Researcher: The target is a YCII-related domain-containing protein, with this sequence: MKFMTLVKSPEPAPIEGPPQALFDAIMRLGAEAEAAGVLVEQGGLLPTGKGALMMVDPKGNISTIDGPFSETKEVIGGYAIYNVASREDILYWSRRFAQLHVDHWPGFAFTIEIRQMFYQAQGEGK

The starting minibinder is: SELDRQFDEAVARFERVARRFERDARRAKRARLAAGRPHGLSRAERRLERKFMRDVRQIFAEAPPAALNFLMGNAGRVLNRAVR

Modelled complex:
């Protein structure tokens, strides 16, 4: 079963950014997931100031607004793709990622959106 | 702004470190495969991983807070794609 996880948090980031201990712990967790064969891909996104929103209204008008996304409460900062045996497994890995923030960065609120991917027809995700 | 400048500098430093690592790791992987060893990382590849992690940790220590999520997410991706 493949899942996409989306790490969502407020922007701008807190002035006291993530501590080094959190960075180290996340890197170790990623290495563990890779060794277990469940981590297909991961990435970090640039801040929304480097991005844009392209919008289509009901009348078919297309408009573009350059970042930063000042009207957005939370933004996607990172993503991962997992290949696991069950829904329980992806909740296990996601809980461990969340717990590291609780342990090393108390008070930082964020969201992990966890979505099952239906199908990978082209086989290019290896 | 000064924060924007510091962010762009951290990204540029990470990009230089990542490109060097990817180049050197690709070369070491080819040498391992040419030696008939398709599985497991060589000693050279493990040394390159450790060097990459040291360089990224240094960038992380000196980067503005806005760069930290970028660094965390992309360091893992670069490491995974280049040697695994």
């Amino acid at each position: 079963m493949k899942f996409m996880t989306l790490v969502k948090s407020p922007e701008p980031a807190p002035i006291e950014g993530p501590p080094q201990a959190l960075f180290d712990a996340i890197m170790r967790l990623g290495a563990e997931a890779e060794a277990a064969g469940v981590l297909v891909e991961q990435g970090g996104l640039l801040p929304t100031g480097k991005g844009a929103l392209m919008m289509v209204d009901p009348k078919g008008n297309i408009s573009t607004i350059d970042g930063p996304f000042s009207e957005t409460k939370e933004v996607i900062g990172g993503y991962a793709i997992y290949n696991v045996a069950s829904r329980e497994d992806i909740l296990y890995w996601s809980r461990r990622f969340a717990q590291l923030h609780v342990d090393h960065w108390p008070g930082f609120a964020f969201t992990i959106e966890i979505r099952q991917m239906f199908y990978q027809a082209q086989g290019e995700g290896k | 702004s000064e924060l924007d400048r510091q962010f762009d500098e951290a990204v540029a430093r990470f990009e230089r470190v990542a490109r060097r690592f990817e180049r050197d790791a690709r070369r070491a992987k080819r040498a391992r495969l040419a030696a008939g060893r398709p599985h497991g990382l060589s000693r050279a590849e493990r040394r390159l991983e450790r060097k990459f992690m040291r360089d990224v940790r240094q960038i992380f220590a000196e980067a503005p807070p806005a760069a930290l999520n970028f660094l965390m997410g992309n360091a893992g991706r670069v490491l995974n794609r280049a040697v695994r």

Modeller: Every structure and binding effect discussed here is a prediction, not a measurement.

Researcher: True or false: Asn74Gln costs the binder some of its binding.

Modeller: True, predicted binding drops, and the starting design remains the parent, the best design so far. Asn74, on binder helix 3, hydrogen-bonds to the backbone of target Gly44. The glutamine variant has no reliable modelled pose; its extra methylene may carry the amide past that partner.

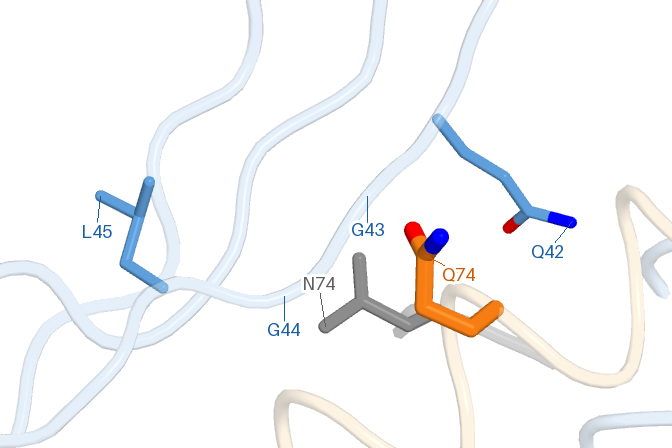
Asn74Gln near target Gln42, Gly43, Gly44 and Leu45, with the old side chain gray, the new one orange and target residues blue. These views use one predicted model apiece and draw its polar contacts as dashes; a bond that most other predictions lack is treated as absent in the text.

Researcher: What consequence does Gly73Thr have for binding?

Modeller: Predicted binding becomes far weaker, so glycine stays. This helix 3 position lightly brushes target Gln42, Gly43 and Gly44. The variant cannot be placed with confidence, but a branched side chain probably lacks room so close to the target's strand.

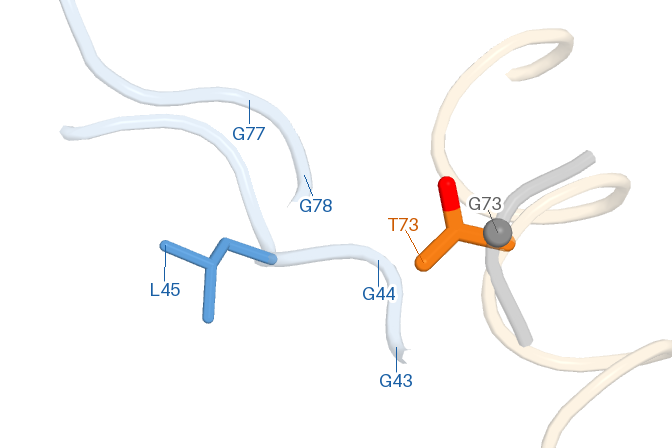
Gly73Thr laid onto the parent's pose, beside target Gly43, Gly44, Leu45 and Gly77.

Researcher: What would you expect from Phe7Ile/Phe60Leu?

Modeller: Expect much stronger binding; this becomes the parent. On helix 1, Phe7 rests against target Leu46, Pro47 and Lys50, while isoleucine keeps only Lys50. On helix 2, Phe60 meets target Pro18, Gln20 and Phe23, while leucine keeps only Phe23. Meanwhile binder Pro65 reaches target Pro14, and binder Phe70 gains packing and a backbone-to-backbone hydrogen bond with target Leu45. Smaller side chains may let helix 3 settle closer, though neither swap can be credited alone.

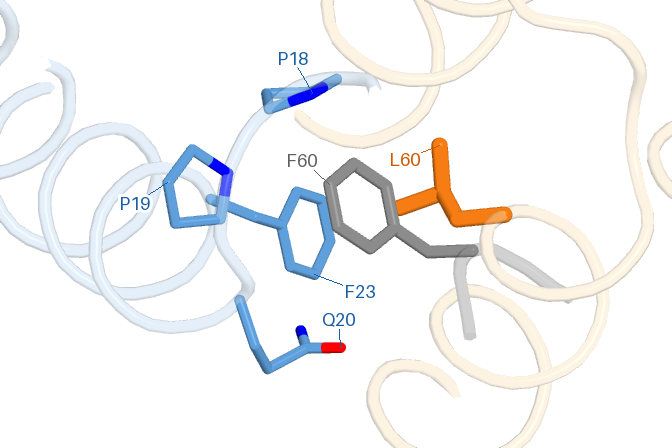
Phe60Leu beside target Pro18, Pro19, Gln20 and Phe23.

Researcher: What does Val83Arg do to the strength of the complex?

Modeller: It is predicted to strengthen it, and is carried forward. Valine, at the end of helix 3, has no lasting target contact, and arginine only grazes target Ala31. However, binder Arg84 gains hydrogen bonds to the backbone of target Leu39 and Val40, so the benefit may be indirect.

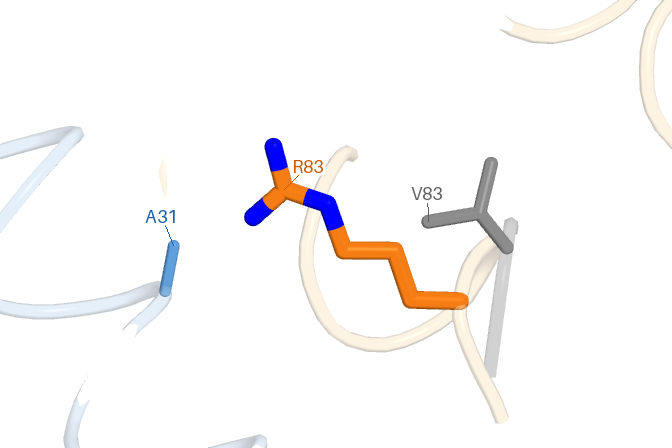
Val83Arg beside target Ala31.

Researcher: Is the Ala61Leu variant worse at binding than the parent?

Modeller: No, they are predicted to be comparable, and the parent stands. Leucine turns a glancing contact between helix 2 and target Gln20 into proper packing, while binder Arg77 loses its hydrogen bond to target Tyr79. Hydrophobic bulk against a polar glutamine may offer little.

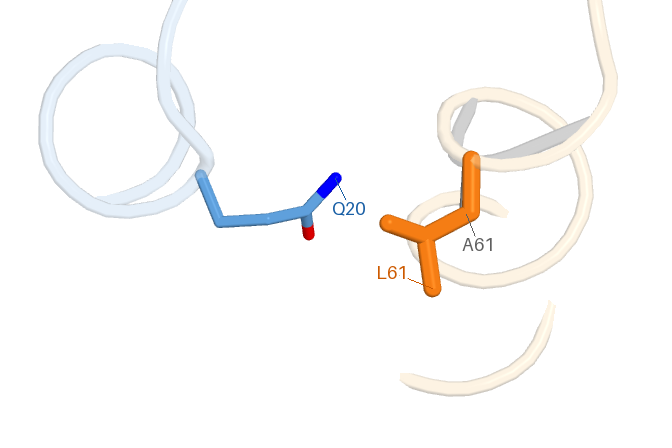
Ala61Leu beside target Gln20.

Researcher: Is binding diminished in the Leu60Arg/Asn69Leu variant?

Modeller: Yes, predicted binding is diminished, so neither swap stays. Arg60 keeps target Phe23 and adds hydrogen bonds to Gln20 and the Pro18 backbone. On helix 3, Leu69 only skims target Gly77, where asparagine sits snugly. Binder Arg57 loses its Phe23 packing and backbone hydrogen bond to Gln20, and binder Ala66 leaves target Pro47. The new bonds apparently fail to repay these losses, and either swap could be responsible.

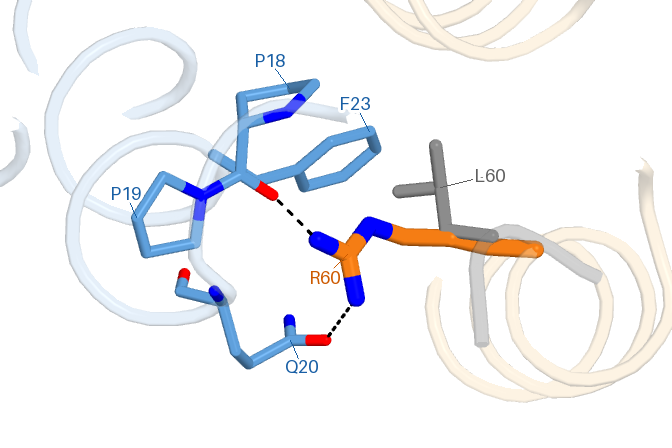
Leu60Arg beside target Pro18, Pro19, Gln20 and Phe23.

Researcher: True or false: Arg57Lys costs some binding.

Modeller: False; predicted binding is retained, and the parent stands. On helix 2, either residue lies against target Gln20 and Phe23 and forms a salt bridge with Asp24. A backbone hydrogen bond to Gln20 disappears, but the shared positive charge and long aliphatic stem seem sufficient.

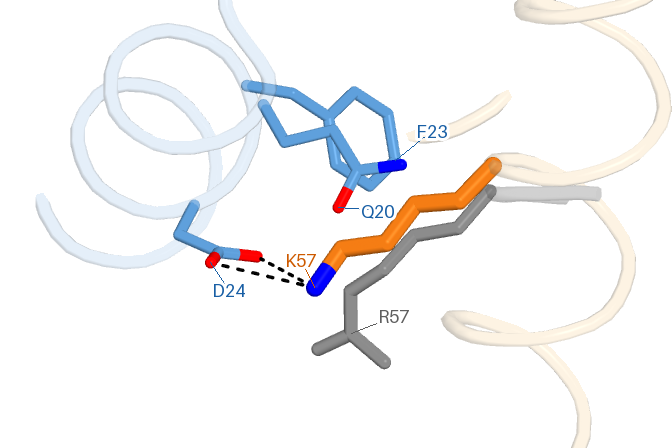
Arg57Lys beside target Gln20, Phe23 and Asp24.

Researcher: What consequence does Leu68Ile have?

Modeller: None of note in the prediction, so leucine stays. Both isomers rest on target Gly17 and Pro18 from helix 3, suggesting that this loop is indifferent to where the side chain branches. Binder Arg77 again loses its bond to target Tyr79 without evident cost.

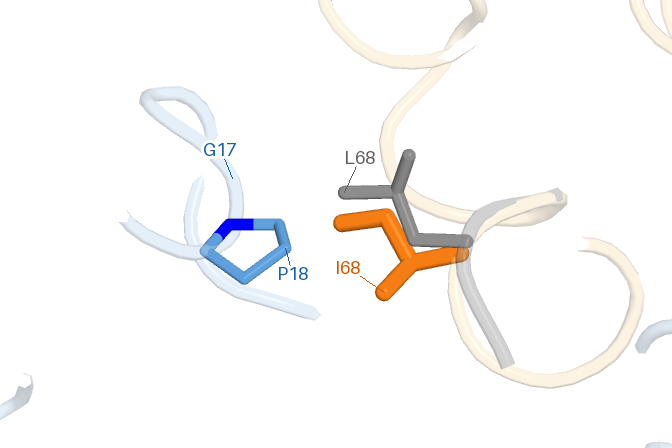
Leu68Ile beside target Gly17 and Pro18.

Researcher: What would you expect with Pro65Tyr/Arg77Leu?

Modeller: Expect weaker binding, so the parent is kept. Early in helix 3, proline touches target Pro14 and Ile15; tyrosine gives up Ile15 but spreads over the surrounding loop, Trp105 and Phe108. Leu77 still meets target Gln42 but cannot make arginine's salt bridge with Glu41 or hydrogen bond to Tyr79. Binder Met72 gains target Ile26, while binder Ile7 loses target Lys50. The missing charge pair may matter, but the swaps are not separated.

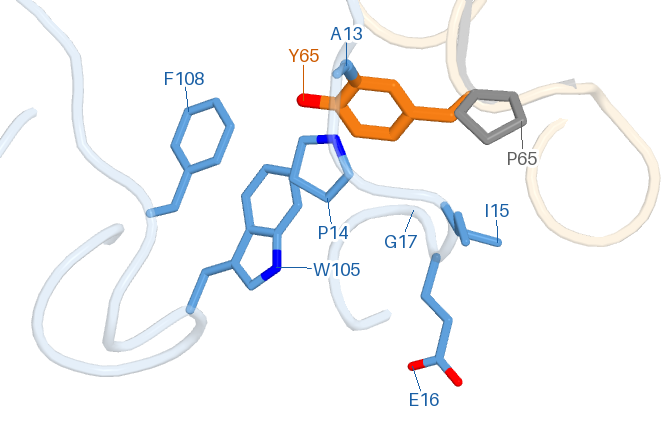
Pro65Tyr beside target Ala13 through Gly17, Trp105 and Phe108.

Researcher: What does Asn69Ser do to the strength of the complex?

Modeller: Nothing notable is predicted, and asparagine stays. Serine, also small and polar, preserves the contact with target Gly77. The bond from binder Arg77 to target Tyr79 once more appears dispensable.

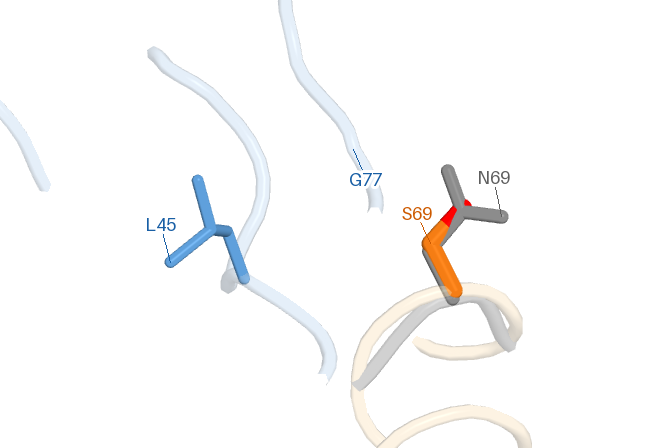
Asn69Ser beside target Leu45 and Gly77.

Researcher: Is Ala61Pro/Asn69Gly worse at binding than the parent?

Modeller: Yes, far worse by prediction, so both are dropped. Proline, like alanine, only grazes target Gln20, and glycine loosens the contact with target Gly77. Those small changes hardly explain such a loss. Both residues tend to destabilize helices, so the binder's fold may suffer.

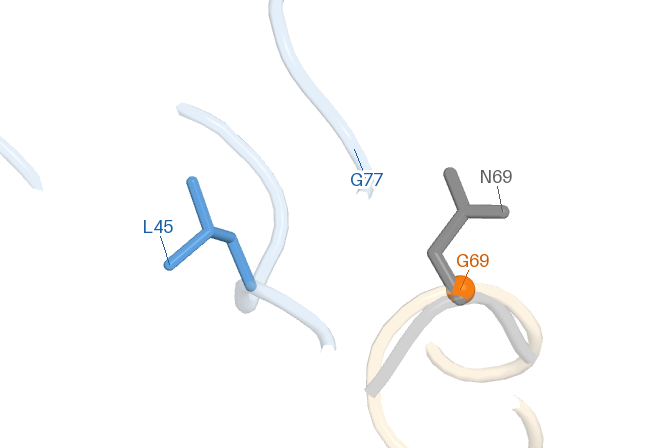
Asn69Gly beside target Leu45 and Gly77.

Researcher: Is binding diminished with Met53Arg/Leu68Ala?

Modeller: No; predicted binding is enhanced, and this becomes the parent. On helix 2, Arg53 covers target Phe23 and Met27 as methionine does, presumably with its aliphatic stem. Ala68 keeps target Pro18 but releases Gly17, which binder Pro65 picks up, and binder Arg77 loses target Tyr79. The contacts do not clearly explain the gain or show which swap supplies it.

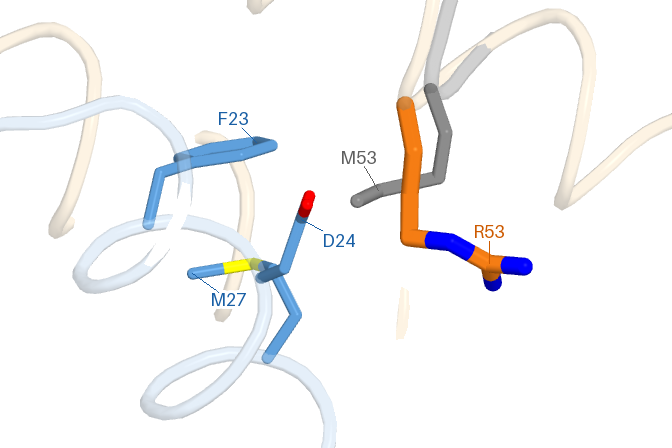
Met53Arg beside target Phe23, Asp24 and Met27.

Researcher: True or false: Val56Phe/Phe70Ile costs some binding.

Modeller: True, the predicted loss is large, and the parent stands. Val56 on helix 2 touches target Phe23, while binder Phe70 lies over target Leu45 and Leu46 and hydrogen-bonds to the Leu45 backbone. No trustworthy pose emerges for the variant. A ring at 56 might crowd Phe23, or beta-branched isoleucine might fit poorly at 70.

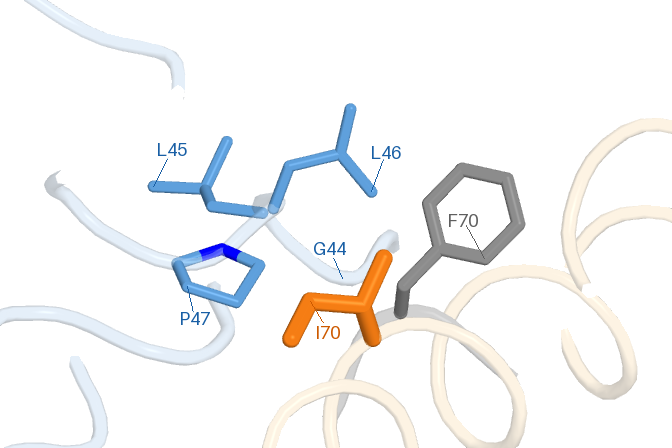
Phe70Ile beside target Gly44, Leu45, Leu46 and Pro47.

Researcher: What consequence does Arg57Lys/Phe70Asp have?

Modeller: Computed binding becomes far weaker, so neither is kept. Lys57 preserves the salt bridge with target Asp24. Asp70 remains against target Leu45 and Leu46 but loses the backbone hydrogen bond. Binder Asn74 also loses its bond to target Gly44, and binder Arg77 its salt bridge with target Glu41. Since Arg57Lys alone is neutral in an earlier parent, the likely culprit is aspartate, placing a charge against hydrophobic leucines.

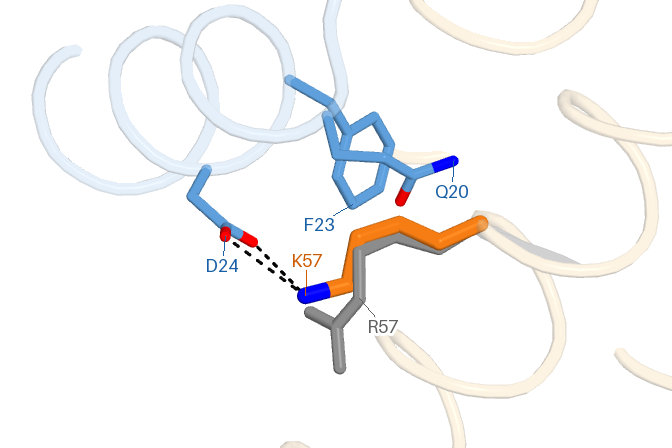
Arg57Lys beside target Gln20, Phe23 and Asp24.

Researcher: What would you expect from Pro65Ser/Asn80Arg?

Modeller: Expect roughly unchanged binding, leaving the parent in place. Ser65 trades proline's loop packing for a hydrogen bond to the backbone of target Pro14. Late in helix 3, Arg80 keeps target Glu34 and exchanges a hydrogen bond to Gln42 for Leu39 packing, a bond to the Val40 backbone and a Glu41 salt bridge. But binder Arg77 and Arg84 lose contacts in that same region, so the arginines may be competing for partners.

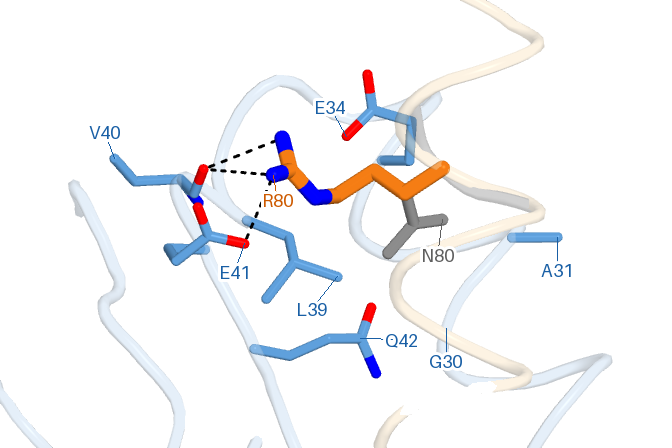
Asn80Arg beside target Glu34, Leu39, Val40, Glu41 and Gln42.

Researcher: What does Asn69Arg/Phe70Tyr do to the strength of the complex?

Modeller: Nothing notable, as modelled, and the parent stays. Arg69 keeps target Gly77 and adds a hydrogen bond to His101. Tyr70 preserves the packing on target Leu45 and Leu46 and the backbone bond, and also touches Gly44, while binder Arg53 slips off target Phe23. Either aromatic ring seems to suit the leucine patch.

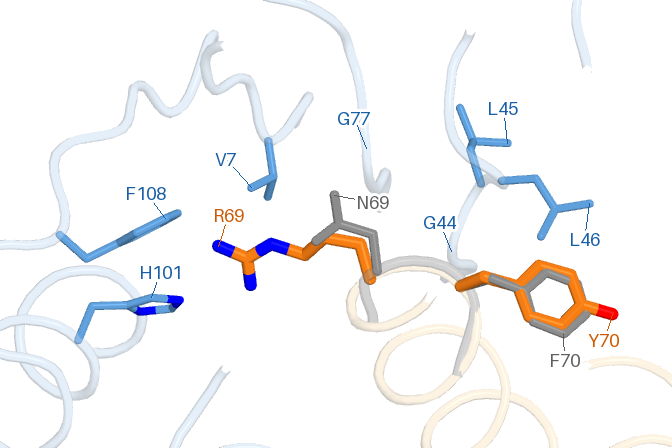
Asn69Arg/Phe70Tyr beside target Gly44, Leu45, Leu46, Gly77 and His101.

Researcher: Is Arg57Lys/Ala66Gly worse at binding than the parent?

Modeller: No, their predicted binding is comparable, so the parent remains. Lys57 again pairs with target Asp24. Without alanine's methyl, position 66 on helix 3 scarcely reaches target Pro47. New contacts may compensate, including binder Val11 with target Leu46 and binder Ala75 with target Met27.

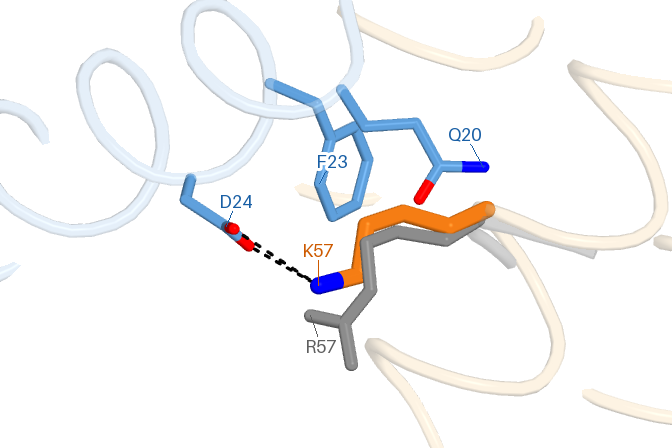
Arg57Lys beside target Gln20, Phe23 and Asp24.

Researcher: Is binding diminished in the Ala75Lys/Arg84Leu variant?

Modeller: Yes, predicted binding falls sharply, and neither swap is kept. Ala75 on helix 3 sits against target Phe23. The binder's terminal Arg84 forms a salt bridge with target Glu34 and hydrogen bonds to the backbone of Leu39 and Val40. The variant's pose is uncertain, but lysine could force bulk and charge against Phe23, and a leucine side chain cannot make arginine's polar bonds. Either could contribute.

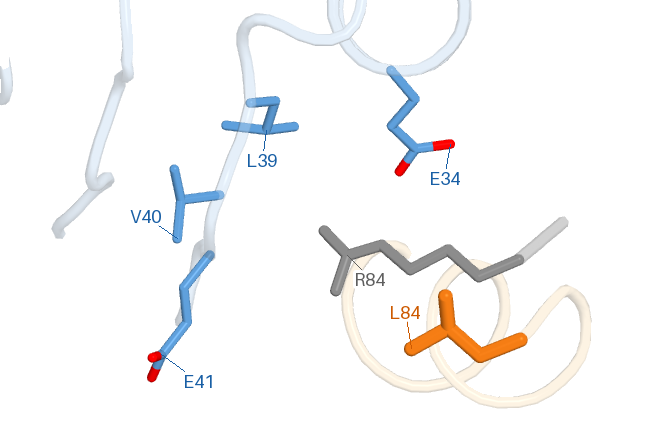
Arg84Leu beside target Glu34, Leu39, Val40 and Glu41.

Researcher: Which design ranks best overall?

Modeller: The one carrying Phe7Ile/Met53Arg/Phe60Leu/Leu68Ala/Val83Arg, which has a confidently modelled interface and is predicted to bind far better than the start.

Its sequence is: SELDRQIDEAVARFERVARRFERDARRAKRARLAAGRPHGLSRAERRLERKFRRDVRQILAEAPPAAANFLMGNAGRVLNRARR

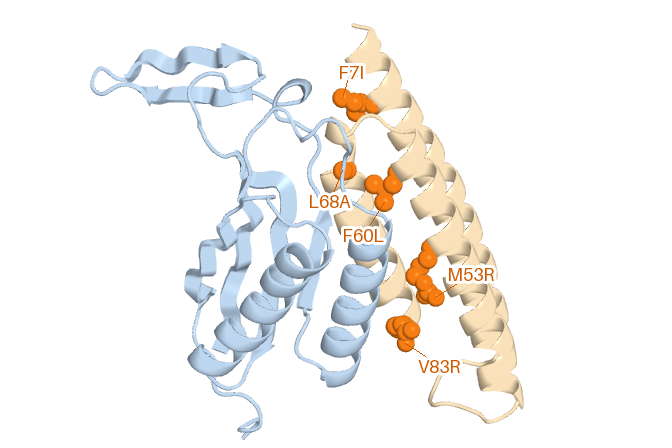
The whole final complex, with the target pale blue, the binder pale orange and side chains that differ from the start as orange spheres.

Researcher: What does this target want from a binder?

Modeller: The predictions favor helix 3 lying close along target Gln42 through Leu46, with glycine at binder position 73, asparagine at 74 and an aromatic ring at 70. Around target Phe23, they favor the aliphatic surfaces of binder Val56, Leu60, Met72 and Ala75. Ile7 with Leu60 is preferred to two phenylalanines, and Arg53 with Ala68 to methionine and leucine.

Complementary charges flank this core: binder Arg57 or Lys57 for target Asp24, binder Arg77 and Arg81 for target Glu41, binder Asp8 for target Lys50, and binder Arg84, apparently helped by Arg83, for target Glu34.

The predictions argue against enlarging binder position 73, lengthening 74 or putting an acid at 70. Less certainly, since the swaps come in pairs, they disfavor bulk at 56 or 75, removing the charge at 77 or 84, and proline at 61 with glycine at 69. Extra contacts alone do not ensure better predicted binding, especially when neighboring residues lose theirs.